# Mutating a minibinder against a Crp/Fnr family regulator

The target is a Crp/Fnr family transcriptional regulator from Zhongshania, or possibly one domain of it.

Target sequence: MIDLLQHGSPSLIDLISDELWRQLQAIGTVERYQDGQMIHLRGDEKPGITVVLDGRVMIGLQGSEGTFLTSSVMGRGQCFGEFTLFAGLPRTHDISAIGETQVLQIKGKPFLALFNAEPSLSHALLTINVYRTHGLLEFLDDLRRLSLPVHVAKFLLSMSESASNKKEIQCNQEVLAFNFGVSRISIGKALKKLEATGLIEVGYGKIAITDHPQLRRWVEQRCPVSALRASRVNSTSQ

The site is mostly helical. It takes in the target's Glu82 to Leu89, a stretch from Leu112 to Leu140, and residues around Leu228 near the C-terminus. The binder has 67 residues, with a long loop between the first and second of its three helices.

Starting design: SREEEKPEDLRQFFAVLAASGSGRSVSEIGDAELPPEAIVEAFRKLDPERQRFYARELIELGADLRS

Co-folded model of the target and the binder:
Amino acid sequence: MIDLLQHGSPSLIDLISDELWRQLQAIGTVERYQDGQMIHLRGDEKPGITVVLDGRVMIGLQGSEGTFLTSSVMGRGQCFGEFTLFAGLPRTHDISAIGETQVLQIKGKPFLALFNAEPSLSHALLTINVYRTHGLLEFLDDLRRLSLPVHVAKFLLSMSESASNKKEIQCNQEVLAFNFGVSRISIGKALKKLEATGLIEVGYGKIAITDHPQLRRWVEQRCPVSALRASRVNSTSQ
Amino acid sequence: SREEEKPEDLRQFFAVLAASGSGRSVSEIGDAELPPEAIVEAFRKLDPERQRFYARELIELGADLRS
Repeated sequence: MIDLLQHGSPSLIDLISDELWRQLQAIGTVERYQDGQMIHLRGDEKPGITVVLDGRVMIGLQGSEGTFLTSSVMGRGQCFGEFTLFAGLPRTHDISAIGETQVLQIKGKPFLALFNAEPSLSHALLTINVYRTHGLLEFLDDLRRLSLPVHVAKFLLSMSESASNKKEIQCNQEVLAFNFGVSRISIGKALKKLEATGLIEVGYGKIAITDHPQLRRWVEQRCPVSALRASRVNSTSQ
Repeated sequence: SREEEKPEDLRQFFAVLAASGSGRSVSEIGDAELPPEAIVEAFRKLDPERQRFYARELIELGADLRS
């Protein structure tokens, strides 16, 4: 699964005490969804925080042909919707259930009251958003620094490692093109270059990594450091 | 605000946060790597008022970066 928005981010439930979690449950409402059912639409004026209780959700945008262009997948304990409360935005993405899914929906005013009263909640939200925003910033840096084949390889490796080194990645080339902001033709060419190395095999709707240690080494040799660095105050490029 | 300024504003925010929590100046952090674990650890050392302030500011900056 592709996860550009929550690269390495922890779950809200794991970051807070059992007591605070009970308080969140008390101010929220449990909602249940069937596979493929939409939980939110982009543009919904529903300020609040949503926490996944069971199952998973796809976060992204619906395509023009009824396809879902997935930016990220969230599972149990993970949350979203913070932009509606702190940036004054409507819901930014379409959200669809993967399998039978339960969520906790917490309305904005009750959430903000608890956020202002409980310092550990601000710590939890900051922690989550450091990981998410740091990951996005690294991805944007990589777009400038890496060739498309190298960046796609790094992305596939990250997805595989997030899934306990799963060799087969369920991945649609249209979804890759969407997330990288390039044409499907460009993605196809990048995957062809990677396939020529013998390190991946491209199938219908999936990509197999033939040798994880070699793919990791191949990426590391071509992307030696992608860690975020402190301010470039002494850099004058504008 | 130019598009190049949004990523740099966010790098500066992370550098300021790390400096505040570690007792180092922003210039001492200069060219150092800022892994997310280090940023979170620096944040943990702040008083609650600052934690709320930085949580809100980070979420706003993250929303701007995604726009």

Every structure and binding outcome here comes from computation, not measurement. All mutations are in the binder.

## P35S

Loop residue Pro35 only grazes the target's His134. Does the P35S variant outperform the starting design at binding?

Result: No, it is predicted to underperform. Serine brushes the target's His134, Leu228 and Ser231, but binder Asp31 and Ala32 lose backbone hydrogen bonds with the target's Arg229 and Ala230. Proline restricts backbone rotation, so it may hold the loop in shape.

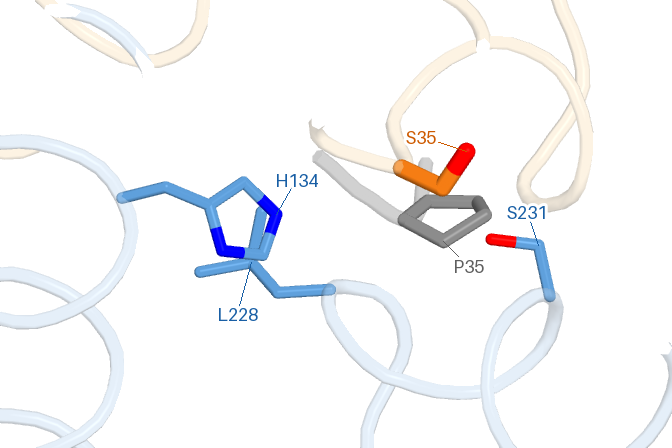
P35S near the target's His134, Leu228 and Ser231, with the old side chain gray, the new one orange and target residues blue. The close-ups each come from a single predicted structure, whose polar contacts are dashed; some don't hold up in repeat predictions, and the text doesn't count them.

## L34M

Leu34, in the same loop, lies against the target's Arg229 and Ala230, and its backbone hydrogen-bonds to His134 and Leu228. Imagine changing only this residue, to methionine. How would affinity compare?

Result: Predicted affinity is lower. Met34 keeps only the bond to the target's His134, and the same neighboring loop bonds disappear. Leucine's compact, branched shape probably seats the loop better.

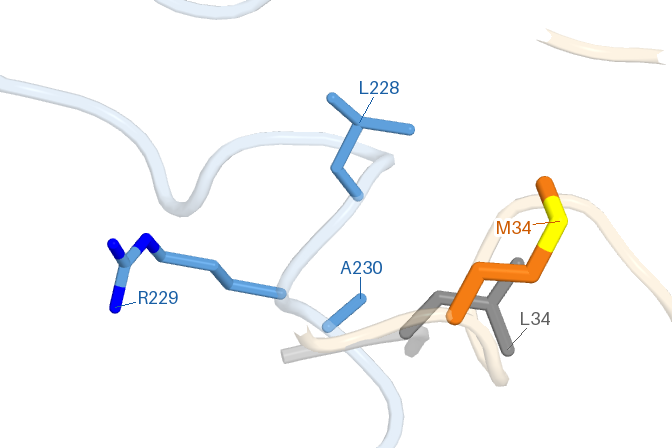
L34M with the target's Leu228, Arg229 and Ala230.

## Q51Y + I59V + L65I

In helix 3, Gln51 skims the target's Pro119, Ser122 and His123. Ile59 nestles among its Glu82, Phe83, Phe86 and Asn129, and Leu65 meets its Leu136 and Leu140. Do these mutations reduce binding?

Result: Yes, predicted binding drops sharply, and the variant cannot be placed reliably. Shortening Ile59 could leave a gap, but the other mutations may matter as much.

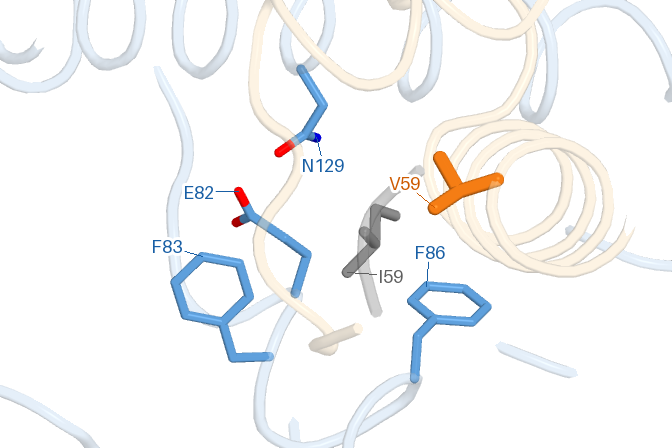
I59V laid onto the earlier pose, with the target's Glu82, Phe83, Phe86 and Asn129.

## E8R + L17E + R66K

In helix 1, Glu8 grazes the target's Arg232 and Leu17 has no lasting target contact. Arg66, in helix 3, rests on the target's Phe83 and Leu136. Does this variant outperform the best design so far?

Result: No, it is predicted to underperform badly, with no dependable binding position. Charging a leucine might disturb the fold, and lysine lacks arginine's flat tip, but neither effect is isolated.

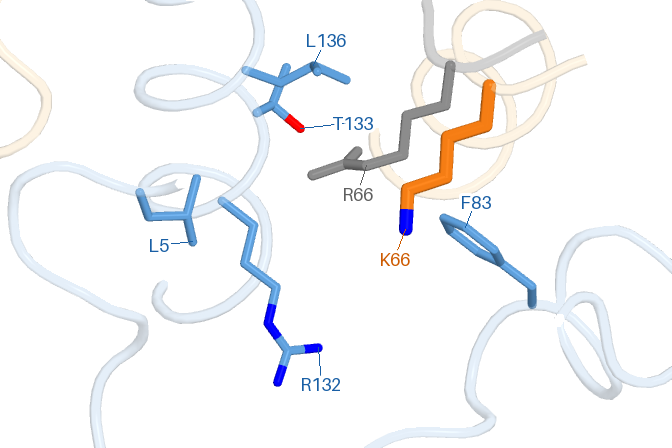
R66K with the target's Phe83, Arg132, Thr133 and Leu136.

## E8R + L34Y

Now pair the charge reversal at Glu8, near the target's Arg232, with tyrosine in place of Leu34, which lies against its Arg229 and Ala230. How would affinity compare?

Result: Predicted affinity is much lower. Arg8 finds no regular partner, Tyr34 retains only the backbone bond to the target's His134, and binder Leu10, Phe14 and Asp31 lose contacts. The ring may fit the loop poorly, though this pair cannot establish that.

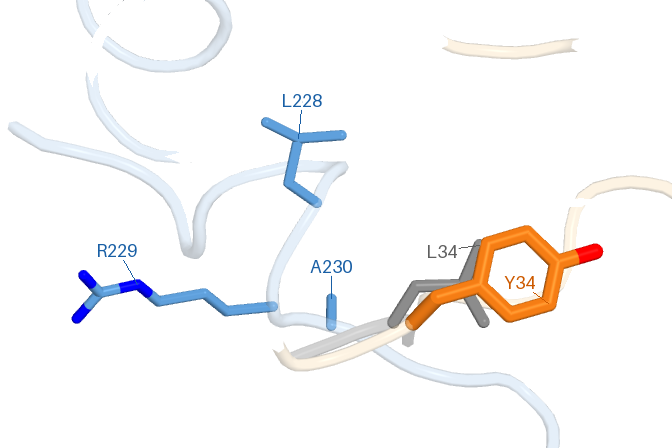
L34Y with the target's Leu228, Arg229 and Ala230.

## R44D + Q51Y + A63R

Arg44, in helix 2, leans on the target's His123. In helix 3, Gln51 lightly touches that histidine and Ala63 meets the target's Phe83. Do these mutations reduce binding?

Result: Yes, predicted binding falls steeply, and no trustworthy complex emerges. Arginine may crowd the space alanine occupies. Q51Y has now appeared in two much weaker variants, but never alone, so its role is unresolved.

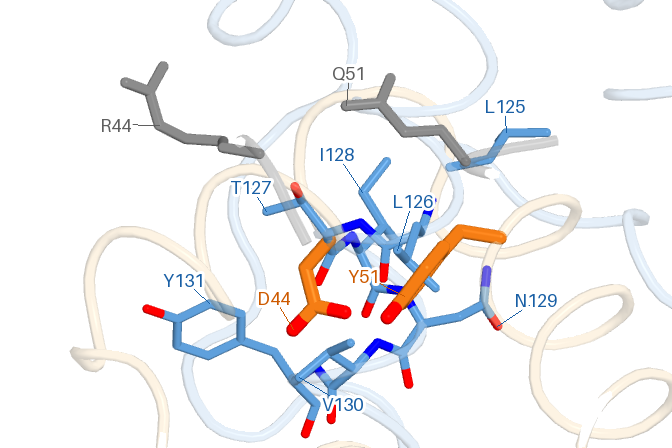
Q51Y and R44D laid onto the earlier pose, with the target's Leu125 to Tyr131.

## L34Y

Take this mutation alone, again replacing the leucine that meets the target's Leu228, Arg229 and Ala230. Does the variant outperform the best design so far?

Result: No, it is predicted to underperform by a wide margin, so E8R is not needed for a large loss. As with methionine, the loop's bonds to the target's Leu228 through Ala230 vanish. Both replacements are hydrophobic, which suggests that shape is what matters here.

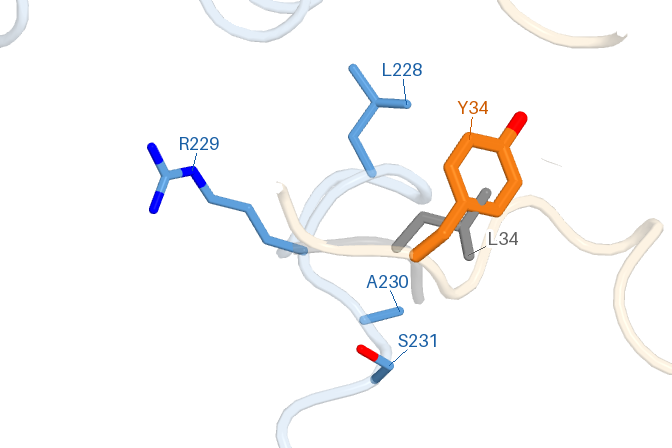
L34Y with the target's Leu228 to Ser231.

## R11M + E37A + F43I

Arg11, in helix 1, touches the target's Leu137 and forms a salt bridge with its Asp141, while sitting near its positive Arg144. In helix 2, Glu37 brushes the target's Tyr131, and Phe43 covers its His123 and Leu126. With all three replaced, how would affinity compare?

Result: Predicted affinity is higher, and all three mutations are carried forward. Met11 lies against the target's Leu137, Leu228 and Arg229, while Ala37 and Ile43 keep their predecessors' partners. Binder Gln51 gains a hydrogen bond to the target's His123. Added hydrophobic contact and less charge repulsion may outweigh the lost salt bridge, but no single mutation can take the credit.

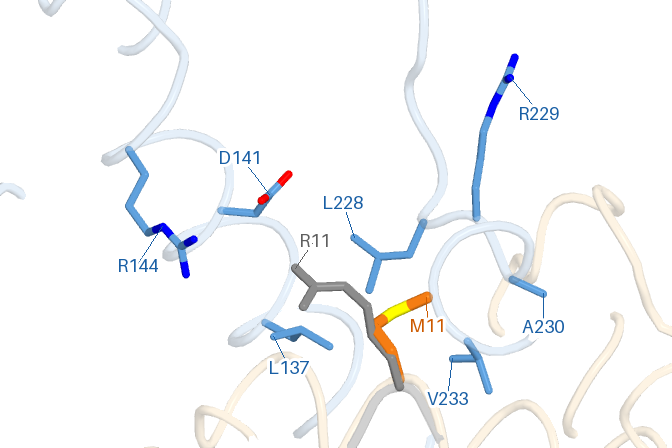
R11M with the target's Leu137, Asp141, Arg144, Leu228 and Arg229.

## E33D + E60R

Loop residue Glu33 touches the target's Ala227 and forms a salt bridge with its Arg229. Glu60, in helix 3, grazes the target's Phe86. Do these mutations reduce binding?

Result: No, they increase predicted binding, and both join the best design so far. Asp33 has no persistent target contact, and Arg60 only skims the target's Phe86 and Ala87. Binder Ile29 gains a backbone hydrogen bond to the target's Arg232, but other contacts fade. The contacts do not explain this gain.

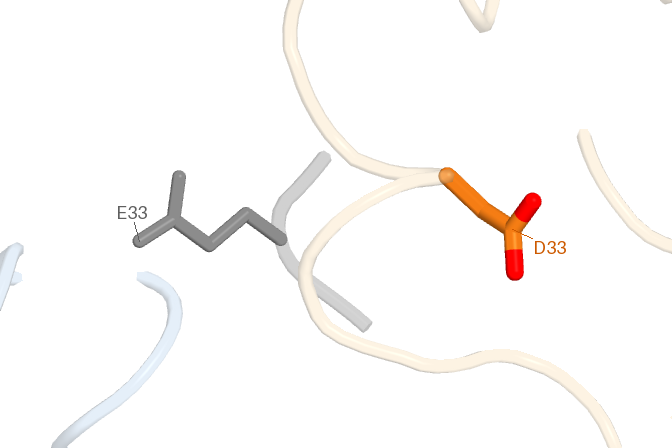
E33D, with the old binder laid onto the new pose and no target residue close enough to draw.

## I43H

Ile43, in helix 2, sits against the target's His123 and Leu126. Does the I43H variant outperform the best design so far?

Result: Yes, it is predicted to outperform, and His43 is kept. Histidine preserves both partners and adds a hydrogen bond to the target's His123. Binder Ala55 and Ile59 also reach the target's Ser122 and Leu125, respectively, although some loop contacts go. Phenylalanine and isoleucine cover the same spot but cannot hydrogen-bond through their side chains, which plausibly explains the gain.

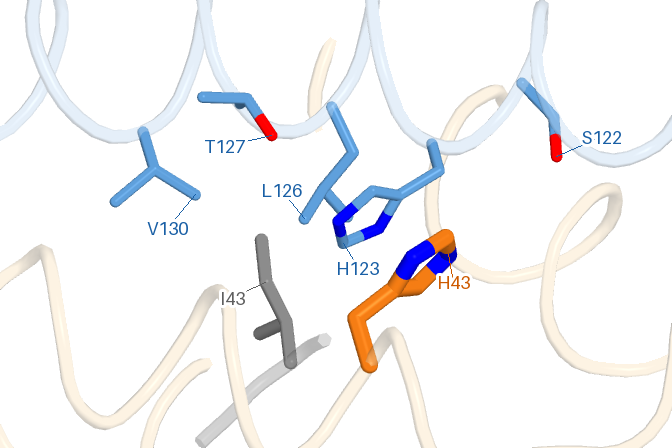
I43H with the target's Ser122, His123, Leu126, Thr127 and Val130.

## P48L

Pro48, early in helix 3, rests against the target's Pro119. Imagine a binder that differs from the best design so far only by P48L. How would affinity compare?

Result: Predicted affinity is far lower, and the binder's placement becomes uncertain. Proline suits the start of a helix, so leucine may change the local structure or simply take up too much room.

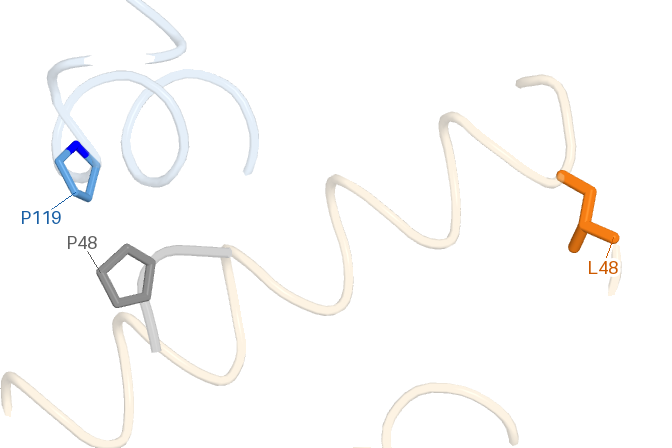
P48L laid onto the earlier pose, with the target's Pro119.

## P35W

Pro35, in the loop, still makes only glancing contact with the target's His134. Does tryptophan here reduce binding?

Result: Yes, it greatly reduces predicted binding. Trp35 finds no stable partner, the binder shifts, and its Ile59 and Leu65 lose the target's Leu125 and Leu140, respectively. Small serine and large tryptophan both do worse than proline, pointing to a role in backbone shape.

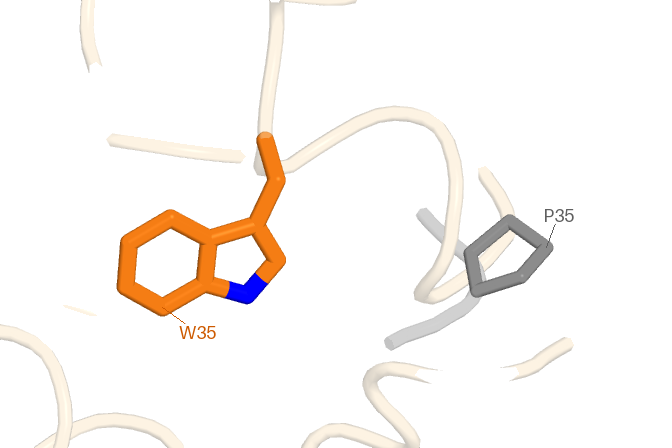
P35W, with the old binder laid onto the new pose and no target residue close enough to draw.

## F14Y + D31N

Phe14, in helix 1, now lies against the target's Thr133 and His134, while loop residue Asp31 brushes its Arg229 and Val233. Does this variant outperform the best design so far?

Result: No, they are predicted to perform alike, and neither mutation is kept. Tyr14 adds a hydrogen bond to the target's His134 but gives up Thr133, and Asn31 makes no lasting contact. The gains and losses may cancel.

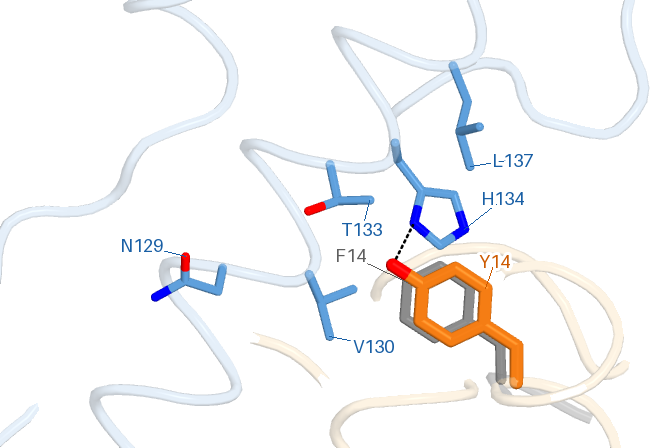
F14Y with the target's Val130, Thr133, His134 and Leu137.

## P48E + A55D

In helix 3, Pro48 meets the target's Pro119, and Ala55 fits against its Phe115 and Ser122. With both made acidic, how would affinity compare?

Result: Predicted affinity is much lower, with no credible bound arrangement. Burying aspartate beside phenylalanine is likely costly. However, replacing Pro48 with leucine also causes a large loss, so A55D cannot be singled out.

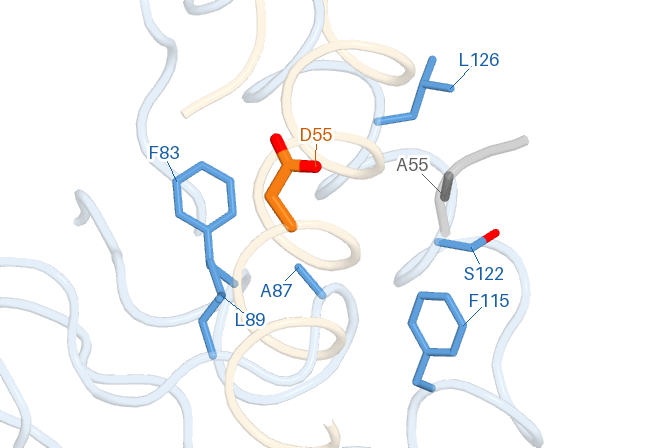
A55D laid onto the earlier pose, with target residues including Phe115, Ser122 and Leu126.

## I29Q + P36S

Loop residue Ile29 now has no regular target contact. Pro36, opening helix 2, lies against the target's Tyr131 and His134. Do these mutations reduce binding?

Result: Yes, predicted binding falls heavily. Gln29 stays clear of the target, while Ser36 keeps Tyr131 and hydrogen-bonds to His134. Yet the binder moves, and its Pro7 and Leu10 lose contacts. Losing proline's rigidity may be responsible, though I29Q could contribute.

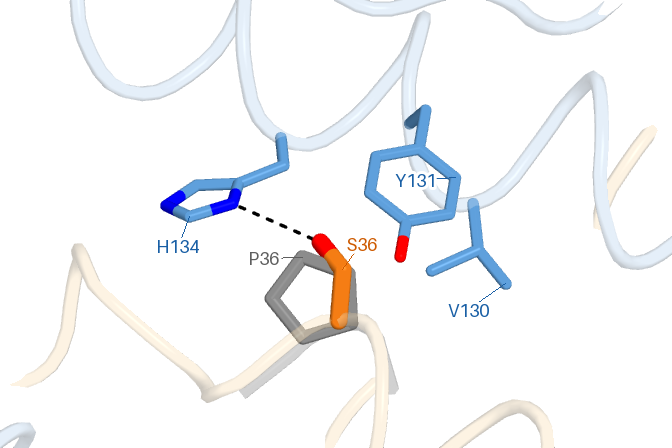
P36S with the target's Val130, Tyr131 and His134.

## M11A + V40R + A63F

Met11 in helix 1 touches the target's Leu228, Val40 in helix 2 its Thr127 and Val130, and Ala63 in helix 3 its Phe83. Does this variant outperform the best design so far?

Result: No, it is predicted to underperform severely, and no convincing complex is found. Alanine shortens a hydrophobic side chain, arginine brings charge to a largely nonpolar patch, and phenylalanine adds bulk. Any of these could be the cause.

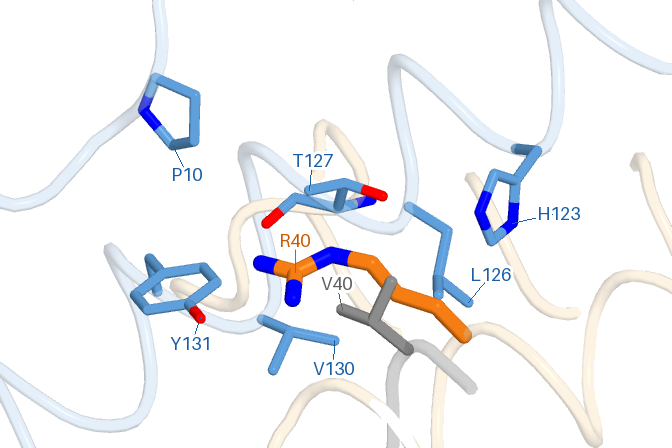
V40R laid onto the earlier pose, with target residues including Thr127, Val130 and Tyr131.

## What this target wants from a binder

The best design overall carries R11M + E33D + E37A + F43H + E60R. It is predicted to bind far better than the starting design, with a confidently modelled interface.

Final design: SREEEKPEDLMQFFAVLAASGSGRSVSEIGDADLPPAAIVEAHRKLDPERQRFYARELIRLGADLRS

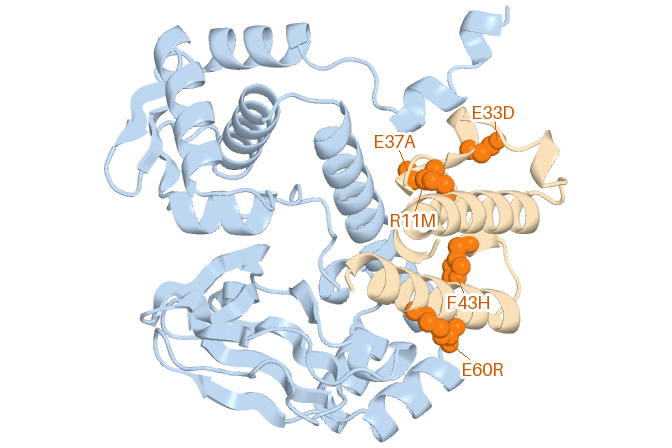
The whole final complex, with the target pale blue, the binder pale orange and side chains that differ from the start as orange spheres.

The predictions favor a largely hydrophobic face spread over all three helices. In helix 1, binder Pro7, Leu10, Met11 and Phe14 cover the target's Thr133, His134, Leu137 and Leu228. In helix 2, binder Ile39 and Val40 meet the target's Val130, and position 43 favors histidine, which both covers and hydrogen-bonds to the target's His123.

In helix 3, binder Leu58, Ile59 and Leu65 supply aliphatic contacts from the target's Phe83 across to Leu140, with small alanines at 55 and 63. Binder Arg52 and Arg56 lie against the target's Phe115 and hydrogen-bond to its Asn116, while binder Arg66 meets the target's Phe83 and Leu136. Changes to these helix 3 residues, where tried, come only in combinations, so individual preferences are less certain.

The predictions also favor keeping the binder's Leu34, Pro35, Pro48 and probably Pro36, apparently for their shape. They argue against bulky aromatics at 34 and 35 and, more tentatively, against charge at 40 and 55 or bulk at 63. The starting salt bridges from positions 11 and 33 appear dispensable, and a new hydrogen bond is no guarantee of better predicted binding when the surrounding fit suffers.